Client: Which surface does this antibody Fv cover on the target, a bacterial BON domain-containing protein?

Target: MKATEPNTLLTRIDQAFAVSPHLCGRQLVIETEADTVVVRGTVETYYQKQMAQEIMRRVEGVQKIDNQLEVSWG

Starting design: VH: EVQLVESGGGLVQPGGSLRLSCAASGYPIEEIEVNWVRQAPGKGLEWVGWIIKIYGLITYAADFKRRFTFSLDTSKSTAYLQMNSLRAEDTAVYYCAKGDLDPGVDGPRLDVWGQGTLVTVSS VL: DIQMTQSPSSLSASVGDRVTITCSASQDIDSYLNWYQQKPGKAPKVLIYFTDKLESGVPSRFSGSGSGTDFTLTISSLQPEDFATYYCQQYDLPPETFGQGTKVEIK

The two are predicted to dock like this:
Amino acid sequence: MKATEPNTLLTRIDQAFAVSPHLCGRQLVIETEADTVVVRGTVETYYQKQMAQEIMRRVEGVQKIDNQLEVSWG
Amino acid sequence: EVQLVESGGGLVQPGGSLRLSCAASGYPIEEIEVNWVRQAPGKGLEWVGWIIKIYGLITYAADFKRRFTFSLDTSKSTAYLQMNSLRAEDTAVYYCAKGDLDPGVDGPRLDVWGQGTLVTVSS
Amino acid sequence: DIQMTQSPSSLSASVGDRVTITCSASQDIDSYLNWYQQKPGKAPKVLIYFTDKLESGVPSRFSGSGSGTDFTLTISSLQPEDFATYYCQQYDLPPETFGQGTKVEIK
Repeated sequence: MKATEPNTLLTRIDQAFAVSPHLCGRQLVIETEADTVVVRGTVETYYQKQMAQEIMRRVEGVQKIDNQLEVSWG
Repeated sequence: EVQLVESGGGLVQPGGSLRLSCAASGYPIEEIEVNWVRQAPGKGLEWVGWIIKIYGLITYAADFKRRFTFSLDTSKSTAYLQMNSLRAEDTAVYYCAKGDLDPGVDGPRLDVWGQGTLVTVSS
Repeated sequence: DIQMTQSPSSLSASVGDRVTITCSASQDIDSYLNWYQQKPGKAPKVLIYFTDKLESGVPSRFSGSGSGTDFTLTISSLQPEDFATYYCQQYDLPPETFGQGTKVEIK
């Protein structure tokens, strides 16, 4: 049984994204759908999309990730 | 080149406390994923947890969450593992190891390890 | 927590033999699996990362394969310096967990 509440989990992800030199300043939407963390929004590179993935999986309580970030040339 | 050196191990009585150090050189320690891994004599590797200062991320494996605390002193380029309420089963060699957050073509792995410091919990 | 089960626990082999070690995960970890070698009295060192990528400086006789839940480390021609204990490690989700280890002994 998970001890971490969804709001705390999403806040920790937001905070980690905010300090990332690769992701800061972007309007990314982070939600939970069942036991999956879903991220949506637009980034400019596949590196940024993958960086979001690597950060999220290091946040305590994350079980599944659905990375829906769209890569769009800037 | 990144190097890690552990220190602070020794003999301690059950219920006691000990602080281990992991001194890093060759890279800013606050940007390293610092992992702690232990190995009881004759046994396998057990992940204790990590601290990633730049992202404010700390995770402990469940068994250690109440008794162990990670911290980091950037001015000394050193990570710390504070161990409290030690038990005989905490006897092990403790390693610090560098993980990698960069999602480039090279996947994450524990690519730099210290040589370990022995903690013995015995009455 | 994701449990990693290694097989065998130990094996004896002769120089030149092909050695195969397996690692099974309790759930799908995609390809987020590393292999480490540890010699007595030394810290582990990485051999293979992301299932099948060879760490710089590791001899090409080492290779990895698998995906999902079942993974294999292969040493194509065992050498005397390969006497060691080998561990798999998943890094899909914390806690990052290791297999129990496989001790390879030279006959």

Consultant: Mainly a helical face from Y47 to R58 and the loop after it. VH surrounds R58 and pairs with E60, while VL reaches Q63. Every structure and outcome here is computed, with nothing measured at the bench. Numbering is sequential along each chain, and residues without VH or VL are the target's.

Client: VH L57 rests on R58 and V59, and VL D92 grazes R57. What do VH L57V and VL D92Y do?

Consultant: Predicted binding is weaker. The pose shifts, valine only brushes leucine's partners, and tyrosine skims Q53, R57 and I65. Shorter reach may cost packing, though either mutation could be responsible.

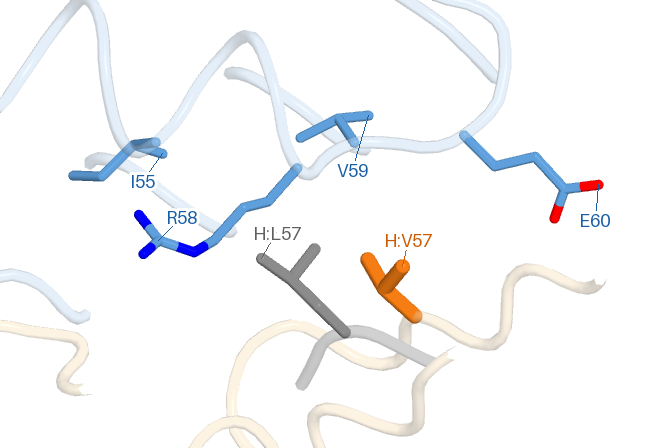
VH L57V near R58 and V59, with the old side chain gray, the new orange and target residues blue. Throughout, dashed lines are the polar contacts of just the one model drawn; only those that persist from model to model count as bonds in the text.

Client: And VH Y55F with VH L57R? That tyrosine lies against S20 and I55, the leucine against R58 and V59.

Consultant: This variant is far inferior by the score. No reliable pose emerges, so I can only speculate that arginine is repelled by R58.

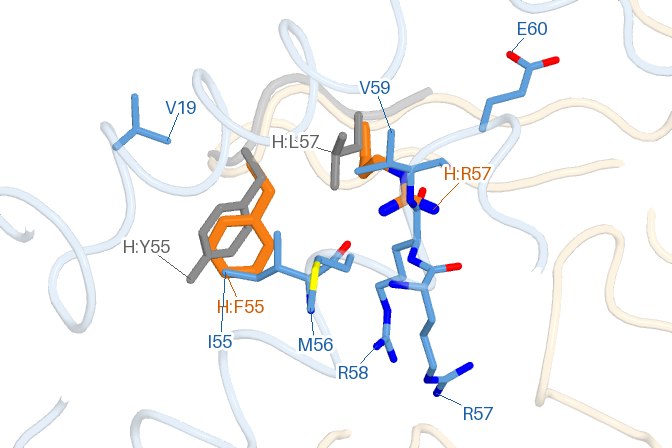
VH Y55F and L57R laid onto the earlier pose, near I55, R58 and V59.

Client: Suppose that leucine, on R58 and V59, changes alone, as VH L57F?

Consultant: Predicted binding is about the same. The ring only grazes R58, apparently finding no snug seat. We keep the starting design.

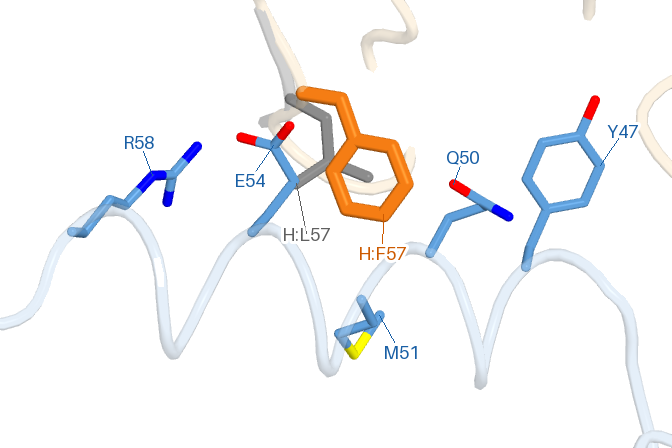
VH L57F near M51, E54 and R58, with the old binder laid onto the new pose.

Client: VH I54 just reaches V19. How about VH I54V?

Consultant: It is level by the score. Valine still brushes V19, and the pose shifts, bringing VH P103 against E54. The lost methyl group probably contributed little.

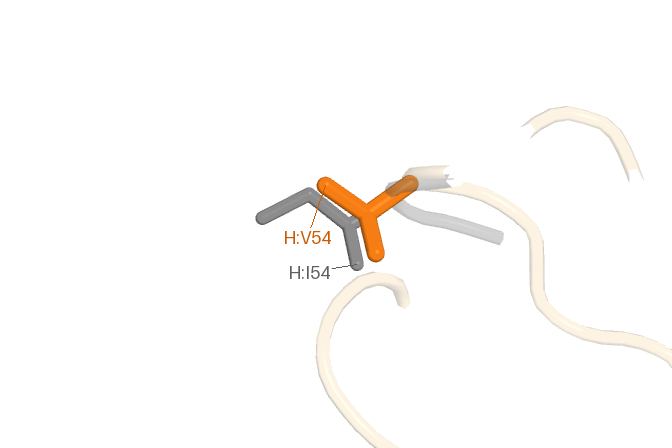
VH I54V, with no target residue close enough to draw.

Client: What about VH Y55R with VH P103N? The tyrosine meets S20 and I55; the proline meets Y47, Q50 and M51.

Consultant: The pair gives weaker predicted binding. In a shifted pose, arginine skims P21 and asparagine has no lasting contact. Trading two rings for polar groups likely sacrifices nonpolar packing.

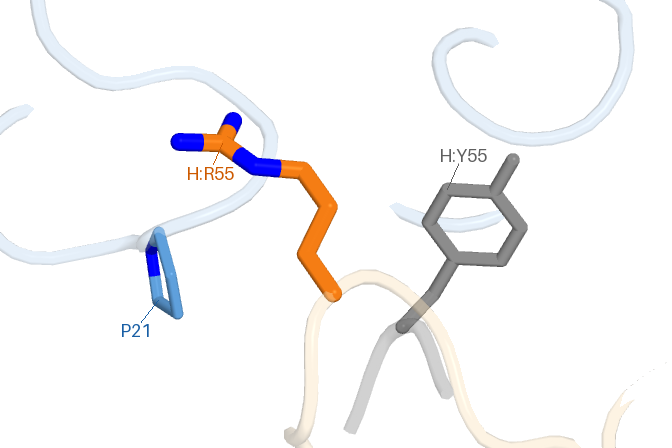
VH Y55R near P21, with the old binder laid onto the new pose.

Client: VH I54 and VL D92 lightly touch V19 and R57, respectively. What of VH I54L with VL D92H?

Consultant: This variant is superior by the score and becomes the working design. The pose shifts and leucine settles against V19, while histidine still only grazes R57. Leucine's branching may suit that hydrophobic spot, but neither mutation is tested alone.

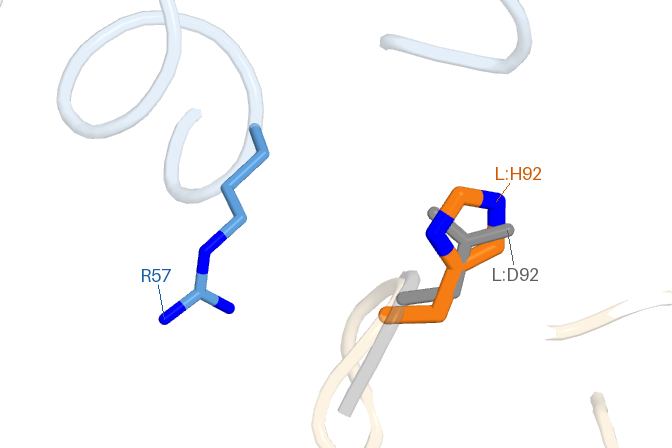
VL D92H beside R57.

Client: VH E33 forms a salt bridge with R58, and VL L93 contacts Q63. How do VH E33Y and VL L93Q fare?

Consultant: Predicted binding weakens. The antibody sits differently, with tyrosine on Y47 and glutamine against Q53, hydrogen bonding to the I65 and N67 backbone. Those bonds plausibly cannot repay the lost charge pair.

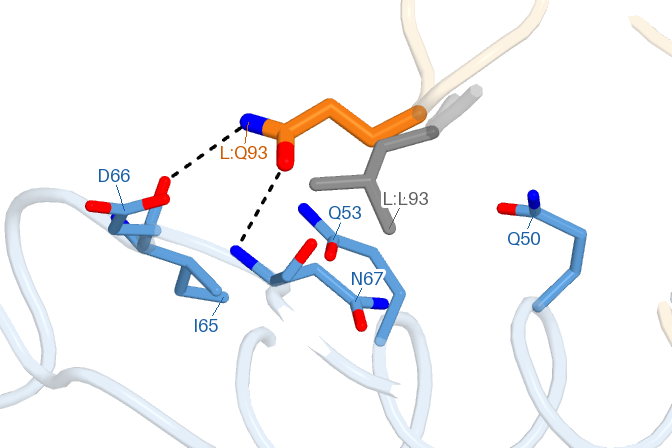
VL L93Q near Q53, I65 and N67, with the old binder laid onto the new pose.

Client: And VL Y91D with VL L93Y? The original tyrosine leans on R57 and bonds to it through the backbone; the leucine touches Q63.

Consultant: Predicted binding is stronger, so both join the working design. Aspartate keeps the backbone bond, and the new tyrosine spans R57, V62, Q63 and I65. VL Y32 also engages E54 and R57, and VH T59 meets E60. Broader aromatic coverage and an acid near R57 could both help.

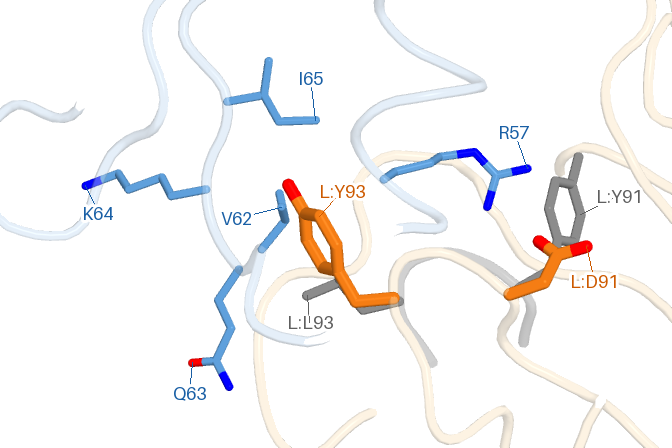
VL Y91D and L93Y near R57, V62, Q63 and I65.

Client: VL Y32 hydrogen bonds to E54 and lies on R57, while VL H92 has a backbone hydrogen bond with R57. What about VL Y32D with VL H92Y?

Consultant: By the score, that is inferior. Aspartate holds no steady contact, and tyrosine merely brushes R57. Losing these links seems to outweigh new contacts from VL Y93 to K64 and I65.

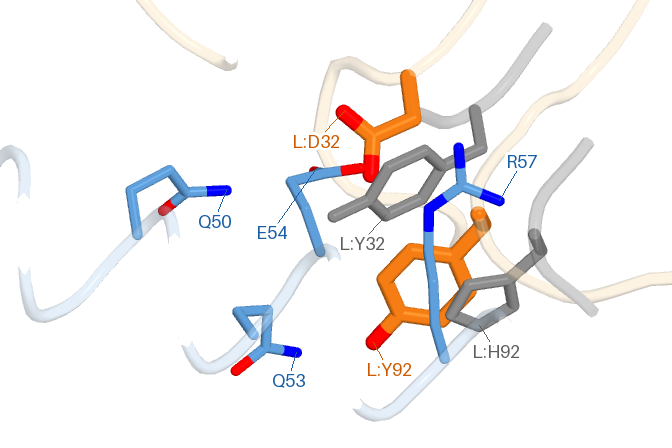
VL Y32D and H92Y near E54 and R57.

Client: VH L57 still rests on R58 and V59. What does VH L57F do in this background?

Consultant: Here predicted binding strengthens, and the working design takes it. The ring keeps both partners and adds R12, A16 and I55, bridging two helical stretches. The same mutation was neutral earlier, so the intervening changes presumably position it to fill this site.

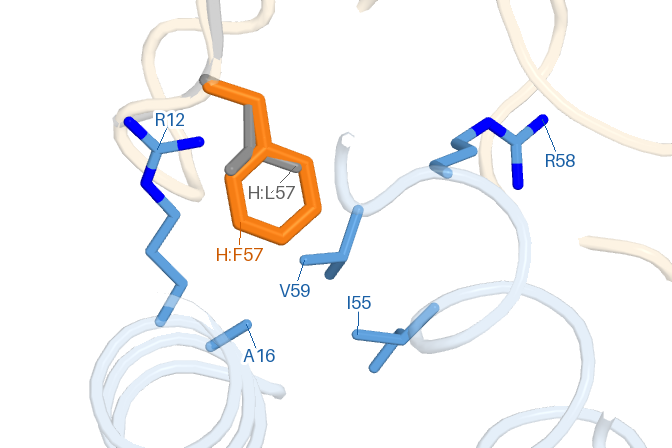
VH L57F among R12, A16, I55, R58 and V59.

Client: VL P94 sits against R58. What happens with VL P94L?

Consultant: The variant is inferior by the score. Leucine still meets R58, but VH L101 loses it, and VH P108 and VL Y93 leave R57. Proline's rigidity may organize the neighboring contacts.

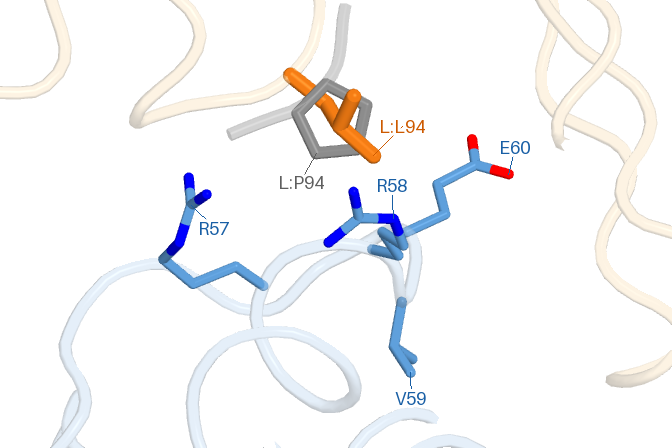
VL P94L near R57 and R58.

Client: VH L54 now only brushes V19. And VH L54P?

Consultant: Predicted binding hardly changes, so leucine stays. Proline brushes V19 too, while contacts elsewhere reshuffle: VH D102 trades its Y47 hydrogen bond for packing on M51. This edge position appears tolerant.

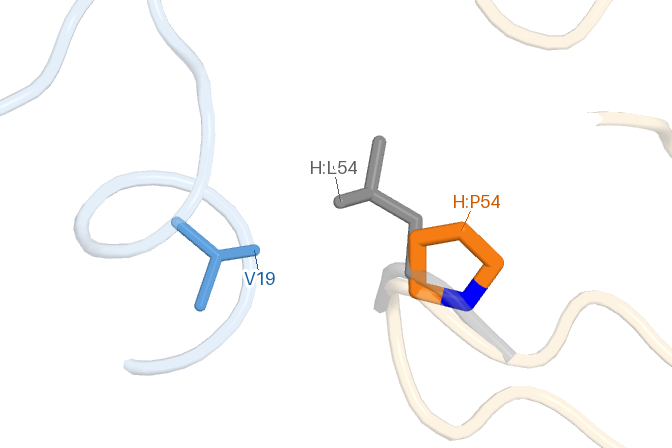
VH L54P beside V19.

Client: VH W50 lies against R58, and VL Y32 holds E54 and R57. How about VH W50Q with VL Y32D?

Consultant: Weaker binding is predicted. Aspartate forms a salt bridge with R57, but glutamine scarcely reaches R58, and VH L101 and VH P108 lose their arginine contacts. One charge pair probably cannot replace two aromatic faces.

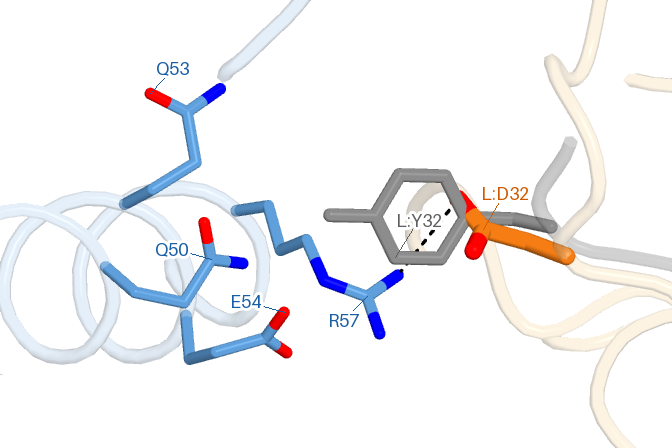
VL Y32D near E54 and R57.

Client: VH D102 hydrogen bonds to Y47. What does VH D102G do?

Consultant: Predicted binding is far weaker. Glycine makes no lasting contact, and VH P103, VH P108 and VH T59 lose E54, R57 and E60, respectively. Since VH L54P shed the same bond harmlessly, I suspect glycine also loosens CDR-H3.

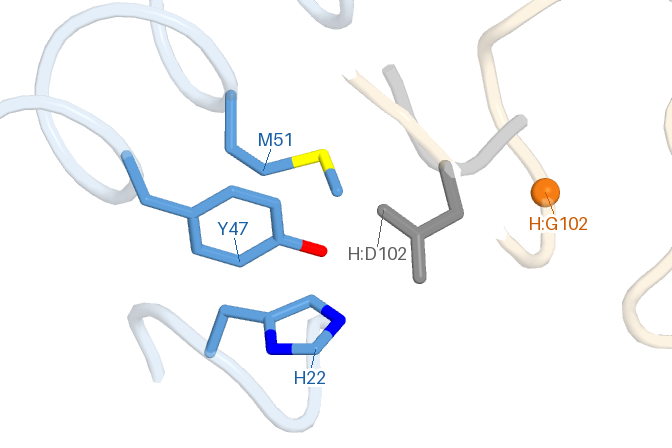
VH D102G near H22, Y47 and M51.

Client: VH F57 covers R12, A16, I55, R58 and V59, and VH I58 grazes E60. What of VH F57P with VH I58P?

Consultant: That is far inferior by the score. The pose shifts; the first proline reaches only R12 and E60, and the second skims E60. The ring's packing is gone, and consecutive prolines may distort CDR-H2.

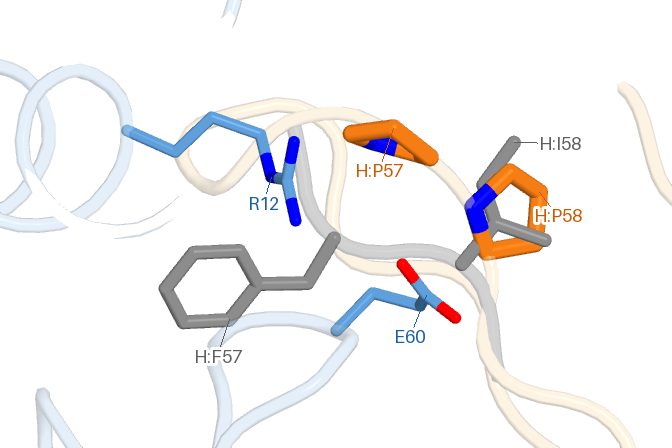
VH F57P and I58P near R12 and E60, with the old binder laid onto the new pose.

Client: VH P103 contacts M51 and E54, and VH G104 just reaches Y47. And VH P103V with VH G104R?

Consultant: The score is essentially unchanged, so neither is kept. Valine touches Y47, Q50, M51 and E54, and arginine lies on Y47. The contacts don't explain why this wider coverage brings no gain.

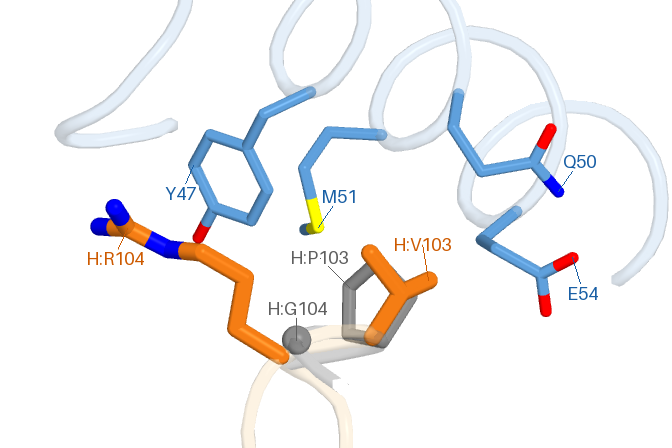
VH P103V and G104R near Y47, Q50, M51 and E54.

Client: What about VH F57L with VH D100E? The ring stretches from R12 to V59, and the aspartate has a backbone hydrogen bond with R58.

Consultant: Predicted binding is weaker. Glutamate keeps that bond, but leucine reaches only R58 and V59, and VL Y32 loses its bond to E54. Removing the ring is the likelier cause, given the earlier gain from VH L57F alone.

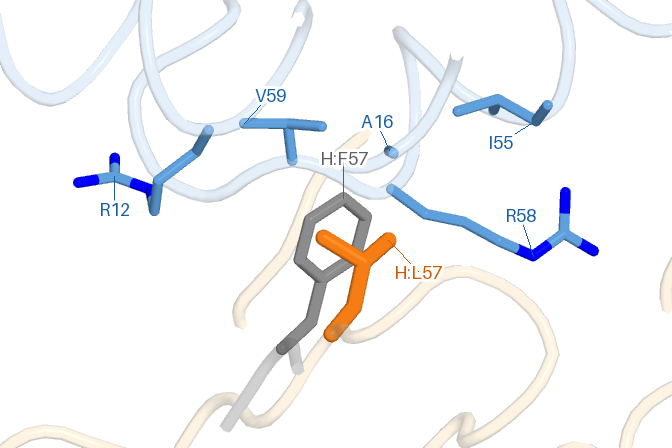
VH F57L among R12, A16, I55, R58 and V59.

Client: Which design is best overall?

Consultant: The one carrying VH I54L and L57F with VL Y91D, D92H and L93Y. It is far superior to the start by the score, and its interface is confidently predicted.

Final design: VH: EVQLVESGGGLVQPGGSLRLSCAASGYPIEEIEVNWVRQAPGKGLEWVGWIIKLYGFITYAADFKRRFTFSLDTSKSTAYLQMNSLRAEDTAVYYCAKGDLDPGVDGPRLDVWGQGTLVTVSS VL: DIQMTQSPSSLSASVGDRVTITCSASQDIDSYLNWYQQKPGKAPKVLIYFTDKLESGVPSRFSGSGSGTDFTLTISSLQPEDFATYYCQQDHYPPETFGQGTKVEIK

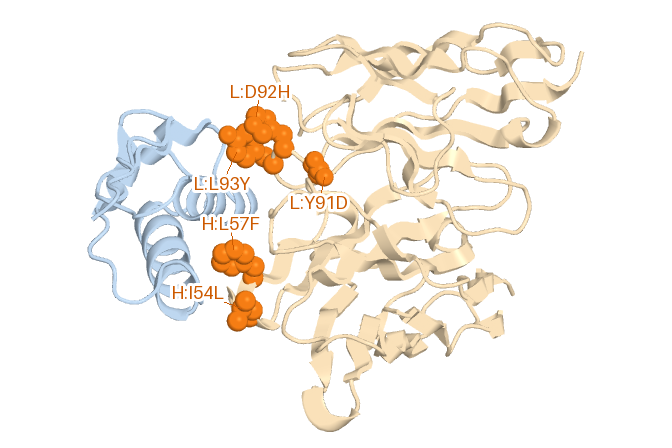
The final complex, with the target pale blue, the binder pale orange and changed side chains as orange spheres.

Client: So what does this target want from a binder?

Consultant: The predictions favor enclosing its two neighboring arginines. R58 takes an acid at VH E33, an aromatic face at VH W50, packing from VH L101 and VL P94, and a backbone bond from VH D100. R57 takes tyrosines at VL Y32 and VL Y93, packing from VH P108 and a backbone bond from VL D91.

Around that center, they favor aromatic VH Y55 and VH F57 over A16 and I55, provided the pose seats the phenylalanine. They also favor keeping aspartate at VH D102 by Y47, a compact nonpolar residue at VH P103 by M51, and the positive charge of VH K65 opposite E60.

The changes to avoid are glycine at VH D102, leucine at VL P94 and, judging from paired mutations, consecutive prolines in CDR-H2 or charged and small polar replacements for the interface aromatics. An extra salt bridge or wider coverage does not guarantee stronger predicted binding.